Antibody designs against a HicB family antitoxin

An acidic protein surface is hard to cover: carboxylates are costly to bury without partners, and here they lie among lysines, an arginine, hydrophobic side chains and exposed strand backbone. The target was a type II toxin-antitoxin system HicB family antitoxin from Eubacteriales, possibly a single domain of it, and the binder was an antibody Fv. All structures and outcomes were computational predictions, made by modelling and scoring each interface, and none was measured.

Target sequence: MQELKVTVEIREENEWFVAVCEEYNLSVKGLTIEDALTELQRKLHEYLEDEQLSVNVSITFMIKMPV

Starting antibody: VH: QVQLQESGPGLVKPSETLSLTCTVSGGSISGEIYYWGWIRQPPGKGLEWIGSIYQSGSTRYNPSLKSRVTISVDTSKNQFSLKMNSMTAADTAVYYCARLPIQYIGDDDDDPPPLEEYWGQGTLVTVSS VL: QSALTQPPSVSGAPGQRVAISCTGSSANIGRGVFVHWYQQLPRTAPKLLIYGNSRRASGVPDRFSGSQSGTSASLVITGLQPEDEADYFCQSFDLSLKAFVFGTGTKVTVL

Structure prediction before any mutation:
Amino acid sequence: MQELKVTVEIREENEWFVAVCEEYNLSVKGLTIEDALTELQRKLHEYLEDEQLSVNVSITFMIKMPV
Amino acid sequence: QVQLQESGPGLVKPSETLSLTCTVSGGSISGEIYYWGWIRQPPGKGLEWIGSIYQSGSTRYNPSLKSRVTISVDTSKNQFSLKMNSMTAADTAVYYCARLPIQYIGDDDDDPPPLEEYWGQGTLVTVSS
Amino acid sequence: QSALTQPPSVSGAPGQRVAISCTGSSANIGRGVFVHWYQQLPRTAPKLLIYGNSRRASGVPDRFSGSQSGTSASLVITGLQPEDEADYFCQSFDLSLKAFVFGTGTKVTVL
């Protein structure tokens, strides 16, 4: 199992939370931060299905809040 | 309505540095989830992405240009800029600034919100001795 | 840097259907990376036409449609009009390079 660390910025927009992963050109909306991060994790696992790296990947989010 | 406008010299000598600025009006660089990018188009040819900056200051560059490109943002002036070193005749092109999309995942994977992109009018940069 | 492959040109008479292919790889079209399409009229900046594979940008007529399957995407123009004569570019994000990539471009000619 490999660990991938990605930086994620959490933004609150209207009544939603948006998780922004600029490294992979993704932003994901959720009603809670946990919902947004869960969907982001799902999408990143889908992206990381590379033939050369077809192993289980553990994703660790490095959370940033904008000031 | 958001508008982007390039400014900078139209003529650059070989080996010198191109410096362009994009001024954003009608919207805020820091208020939106978009990349702010530079794209160029040699006369009669296709589009080439140079690089982009996210409002956090995080940058991405075209690998073929990365060694000589710097993109920066000044949120207090609502501007972002391009510097490209060691210009050659092959760098002659129309240079565009643009607000580029971040892939957005909403309720489901296939339901993105309406997306509005904005491009500047472009500025021709000629590299000639 | 890799580019997405498009035919150099396609043509059709007014009222006909034309299709423009955009061929990439698993790193830039497959695996749910969205494809966007731009229309570039002569001597103007590109304008967003289709985003998120199939969504029309504001003000774009419904004769323009986009789709994605496997590692390719397609832009279809039905009921071709003289004002559709332009260059068309696809665009995506390459996951391996972590870079935006544009298609090679297609000139649409209305006969």

Numbering runs sequentially along each chain, not by an antibody convention. Antibody residues are marked heavy or light, and unmarked residues belong to the target.

1. The first design combined heavy Gly31Gln + light Phe93Tyr + light Phe100Tyr. The glycine, in CDR-H1, grazed Arg11, while in CDR-L3 both phenylalanines lay against Asn25 and light Phe93 also met Tyr24. The design was far inferior to the start by the score and was dropped. It gave no reliable structure, and no single swap could be blamed.

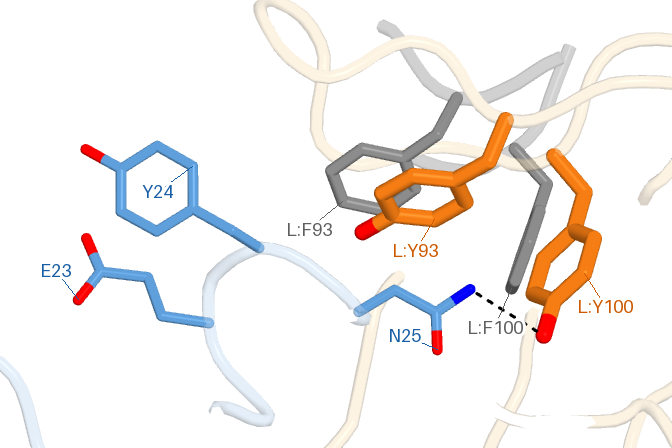
Light Phe93Tyr + light Phe100Tyr near Glu23, Tyr24 and Asn25, with old side chains in gray, new ones in orange and target residues in blue. Dashes in these pictures mark polar contacts in a single prediction; a bond that most other predictions lack is treated as absent in the text.

2. Heavy Gln103Glu changed a CDR-H3 residue that paired backbone to backbone with Asn25 and Ser27, rested on Asn25 and hydrogen-bonded to Tyr47. Predicted binding was essentially unchanged, so the start was retained. Glutamate lost the Tyr47 bond but kept the backbone pairing, which suggested that the main chain did much of the work here.

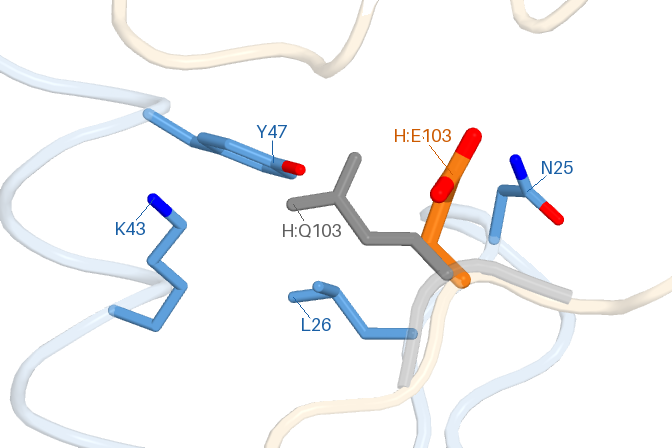
Heavy Gln103Glu with Asn25, Leu26, Lys43 and Tyr47.

3. Heavy Gln103Arg put a positive charge at the same position, beside Asn25, Ser27 and Tyr47. It was predicted to strengthen binding and became the best design so far. Arginine preserved the pairing and the Tyr47 bond and added packing on Leu26, although it approached the like charge of Lys43. Elsewhere, heavy Asp109 formed a salt bridge with Lys43, heavy Tyr35 bonded to the Asn25 backbone and heavy Tyr104 reached Val18, while light Lys98 lost packing on Glu23. The gain may have come from this wider adjustment more than from the charge.

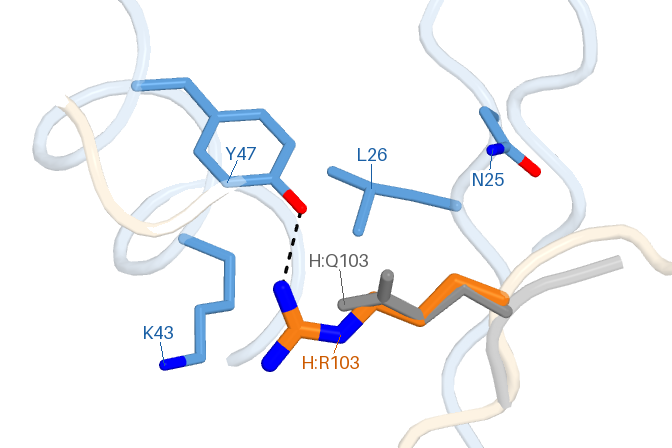
Heavy Gln103Arg with Asn25, Leu26, Lys43 and Tyr47.

4. Next came heavy Pro101Asn + heavy Tyr104Thr + light Arg31Tyr. The proline brushed Asn25, and the tyrosine covered Val18 and Lys29. The CDR-L1 arginine lay on Tyr47, bonded to the Leu48 and Glu49 backbone and formed a salt bridge with Asp50. The set was predicted to weaken binding greatly and was discarded. The model could not place the antibody with confidence. Losing the arginine's network was one plausible cause, as was altering CDR-H3.

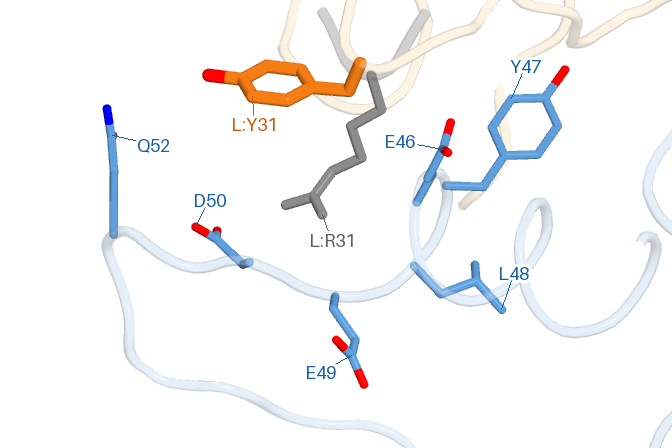
Light Arg31Tyr, laid onto the earlier design's pose, with Glu46, Tyr47, Leu48, Glu49, Asp50 and Gln52.

5. Heavy Ser58Thr added a methyl group to a CDR-H2 serine that touched and hydrogen-bonded to Glu22. By the score it was inferior, and serine stayed. Threonine still touched Glu22 but made no hydrogen bond, and heavy Tyr35 lost its bond to the Asn25 backbone. The branch probably turned the hydroxyl away from the carboxylate.

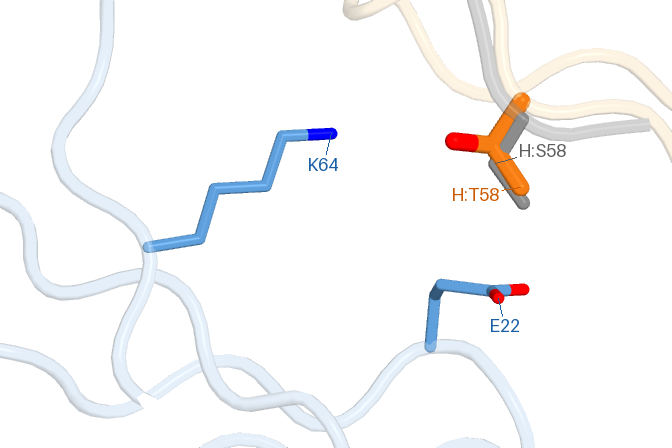
Heavy Ser58Thr with Glu22 and Lys64.

6. Heavy Tyr35Arg + heavy Gln55Arg + heavy Tyr104Arg touched all three heavy loops. Heavy Tyr35 had packed on Glu22 and Asn25 and bonded to their backbones, heavy Gln55 had skimmed Glu9 and Arg11, and heavy Tyr104 had covered Val18 and Lys29. Superior by the score, this became the best design so far. Each arginine found a carboxylate: heavy Arg35 reached Glu22, heavy Arg55 reached Glu9 despite nearby Arg11, and heavy Arg104 reached Glu13 while also bonding to Ser27. Charge pairing was the likely benefit, though the three contributions were not separable.

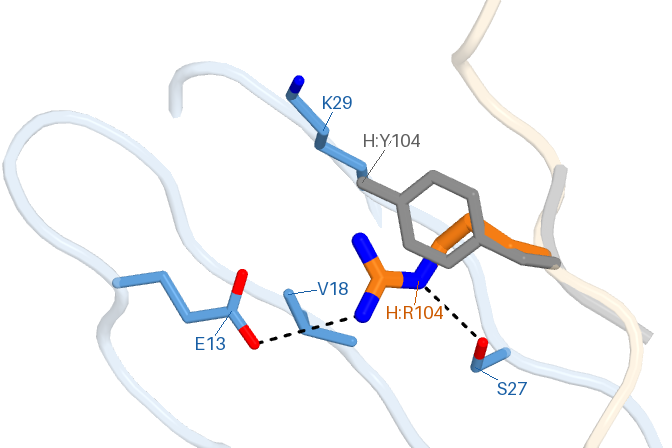
Heavy Tyr104Arg with Glu13, Val18, Ser27 and Lys29.

7. Heavy Arg60Glu reversed a CDR-H2 charge that formed a salt bridge with Glu22 and rested against Glu23. Predicted binding weakened sharply, and the swap was rejected. No dependable complex emerged, presumably because a carboxylate facing two glutamates turned attraction into repulsion.

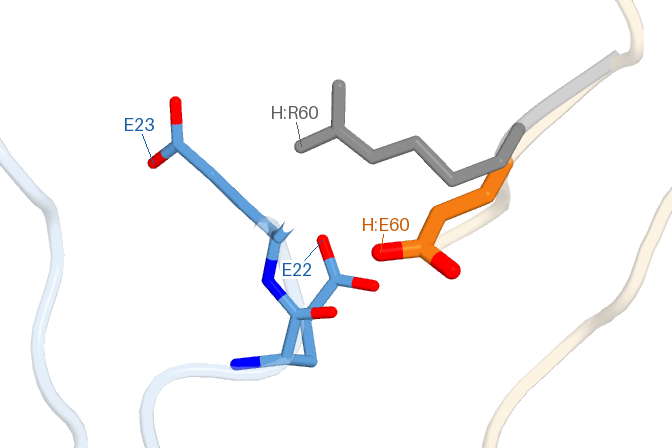
Heavy Arg60Glu, laid onto the earlier design's pose, with Glu22 and Glu23.

8. Heavy Arg35Val + light Arg31Glu replaced two arginines, the first bonded to Glu22 and Asn25, the second engaged with Tyr47, Glu49 and Asp50. The pair was far inferior by the score and was not kept. Valine only grazed Asn25, and glutamate made no lasting contact. The salt bridge from heavy Arg60 to Glu22 also vanished, and heavy Arg104 let go of Val18 and its Ser27 bond. Stripping partners from two acidic patches probably loosened the whole interface.

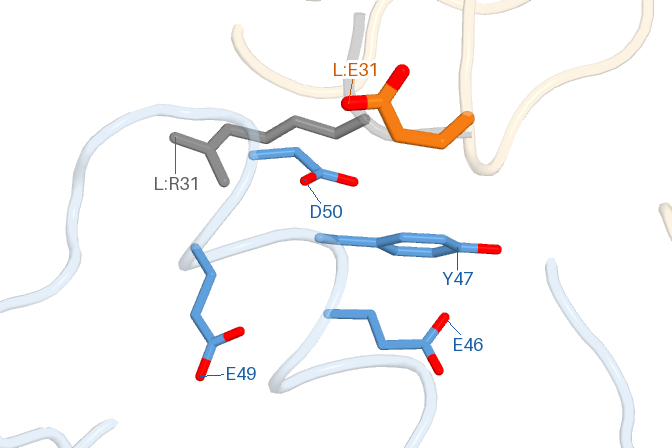
Light Arg31Glu with Glu46, Tyr47, Glu49 and Asp50.

9. This design carried heavy Gly106Arg + light Lys98Asn + light Phe100Tyr. The glycine sat at the edge of Lys29, the lysine lay along Glu23 and Tyr24 with a salt bridge to Glu23, and the phenylalanine touched Asn25. The swaps were predicted to weaken binding severely and were abandoned. The binding mode became uncertain, so a lost salt bridge, a new positive charge near Lys29 and an added hydroxyl all remained suspects.

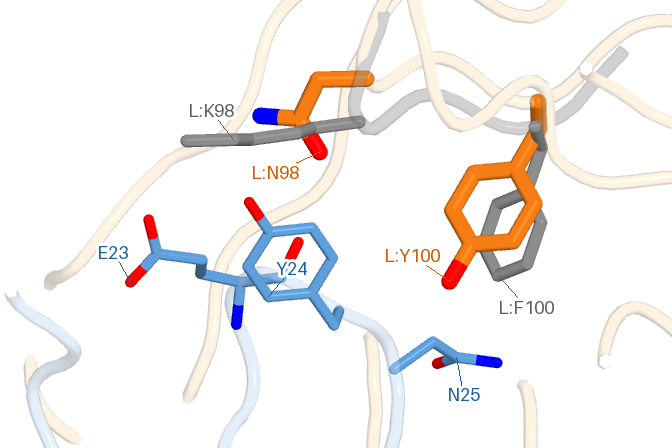
Light Lys98Asn + light Phe100Tyr, laid onto the earlier design's pose, with Glu23, Tyr24 and Asn25.

10. Light Phe93Gly removed the ring that lay against Tyr24 and Asn25. The result was far inferior by the score, so phenylalanine remained. There was no trustworthy structure to inspect, but glycine would be expected to leave a cavity and a looser CDR-L3.

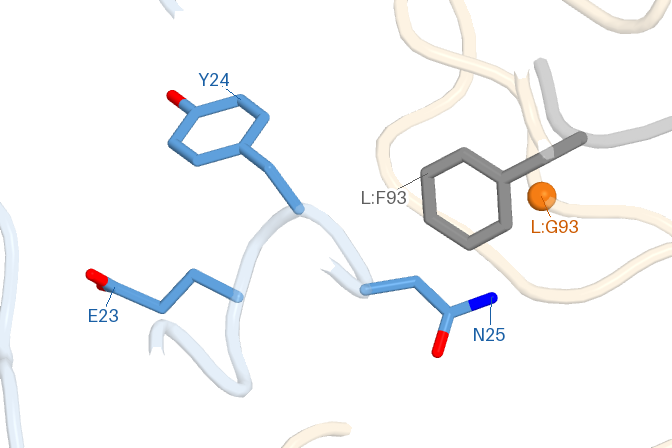
Light Phe93Gly with Glu23, Tyr24 and Asn25.

11. Light Phe93Tyr, now alone, kept the ring beside Tyr24 and Asn25 and added a hydroxyl. It too was predicted to weaken binding greatly and was dropped. Again the model found no convincing arrangement. This swap could have sufficed to spoil design 1, and with design 10 it suggested a snug site that needed the ring but could not accommodate a polar tip.

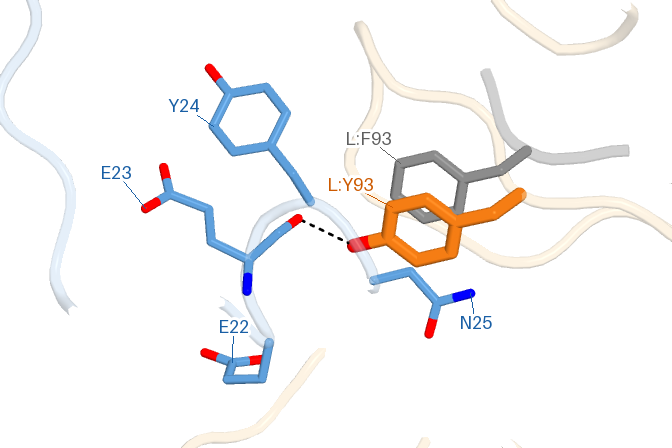
Light Phe93Tyr with Glu22, Glu23, Tyr24 and Asn25.

12. Heavy Ile105Phe enlarged a CDR-H3 residue that packed on Leu26 and Lys43 and paired with the Ser27 and Lys29 backbone. It proved inferior by the score, and isoleucine was retained. Phenylalanine kept those contacts, but heavy Arg103 moved away from Leu26 and Lys43, and heavy Arg104 lost its Ser27 bond. The larger ring seemed to displace its neighbors.

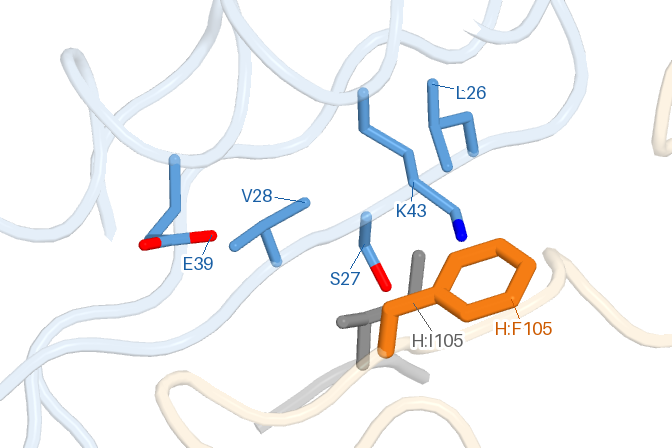
Heavy Ile105Phe with Leu26, Ser27, Val28, Glu39 and Lys43.

13. Heavy Arg103Asp replaced the arginine that paired with Asn25 and Ser27, touched Leu26, bonded to Tyr47 and sat near Lys43. The swap was predicted to strengthen binding and gave a new best design so far. Aspartate kept the backbone pairing but gave up Leu26 and Tyr47, and the backbone of light Gly32 gained a bond to Lys43. Relief of repulsion may have helped. Yet charge alone could not explain this position, since on the starting antibody glutamate had made no difference and arginine had helped.

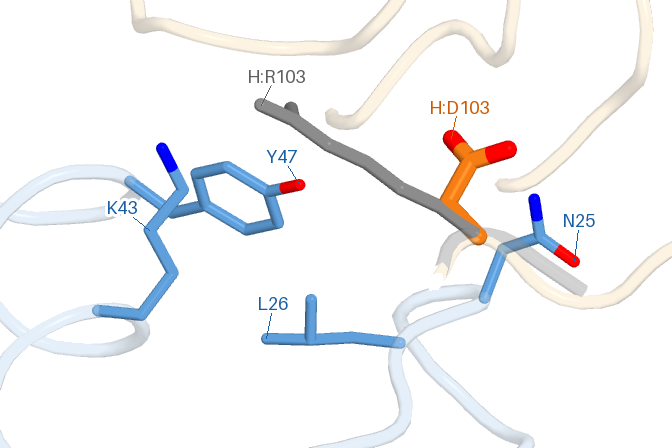
Heavy Arg103Asp with Asn25, Leu26, Lys43 and Tyr47.

14. Light Lys98Asn, by itself, shortened the side chain that lay on Tyr24 and formed a salt bridge with Glu23. A large predicted weakening of binding ruled it out. The model settled on no reliable complex, probably because asparagine lacked both the reach and the charge. This swap might also have accounted for design 9.

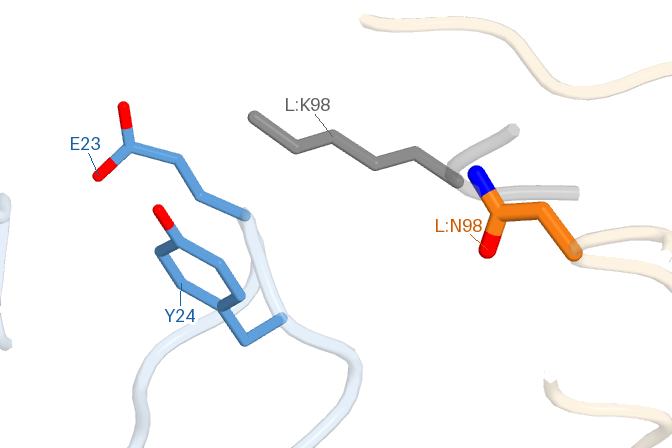
Light Lys98Asn with Glu23 and Tyr24.

15. Heavy Arg35Tyr + heavy Leu100Ile restored the original CDR-H1 tyrosine and altered CDR-H3. The arginine had packed on and bonded to Glu22 and Asn25, including a salt bridge to Glu22, while the leucine had no persistent target contact. The design was superior by the score and was adopted. Tyrosine packed on both residues and bonded to both backbones, and isoleucine stayed off the target. Heavy Asp103 traded its backbone pairing with Asn25 for other hydrogen bonds and packing there. The extra salt bridge to Glu22 thus appeared dispensable, though the gain could have come from the tyrosine, from isoleucine shaping the loop, or from both.

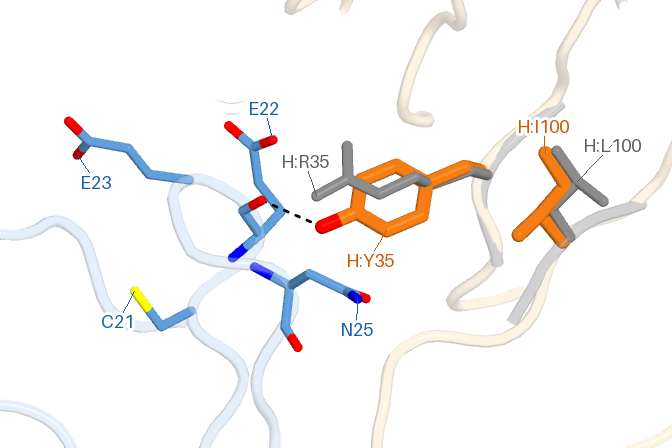
Heavy Arg35Tyr + heavy Leu100Ile with Cys21, Glu22, Glu23 and Asn25.

Design 15 was the best overall, far superior to the start by the score and with a confidently modelled interface. Its net swaps were heavy Gln55Arg + heavy Leu100Ile + heavy Gln103Asp + heavy Tyr104Arg.

Final antibody: VH: QVQLQESGPGLVKPSETLSLTCTVSGGSISGEIYYWGWIRQPPGKGLEWIGSIYRSGSTRYNPSLKSRVTISVDTSKNQFSLKMNSMTAADTAVYYCARIPIDRIGDDDDDPPPLEEYWGQGTLVTVSS VL: QSALTQPPSVSGAPGQRVAISCTGSSANIGRGVFVHWYQQLPRTAPKLLIYGNSRRASGVPDRFSGSQSGTSASLVITGLQPEDEADYFCQSFDLSLKAFVFGTGTKVTVL

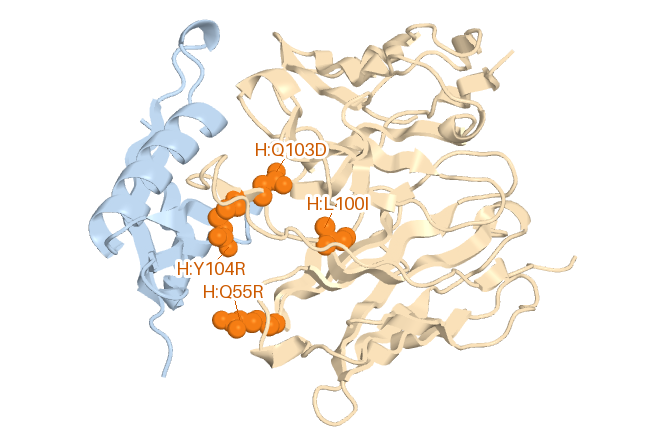
The final complex, with the target in pale blue, the antibody in pale orange and side chains that differ from the start as orange spheres.

The predictions favored a binder that paired CDR-H3 with the target strand around Ser27 and Lys29, through heavy 103 and 105, and met the surrounding carboxylates with long basic side chains. Heavy Arg60 at Glu22 and light Lys98 at Glu23 had the clearest support. Light Arg31 at Asp50, heavy Arg55 at Glu9 and heavy Arg104 at Glu13 fitted the pattern but were changed only in combinations. More positive charge was not always preferred, as the best design held aspartate at heavy 103 and tyrosine at heavy 35. The predictions also favored phenylalanine at light 93 against Tyr24 and Asn25, serine at heavy 58 and isoleucine at heavy 105. They argued against acids facing the acidic patches, removing the partners of Glu22 and Glu23, deleting or hydroxylating the light 93 ring, and adding bulk at heavy 58 or 105.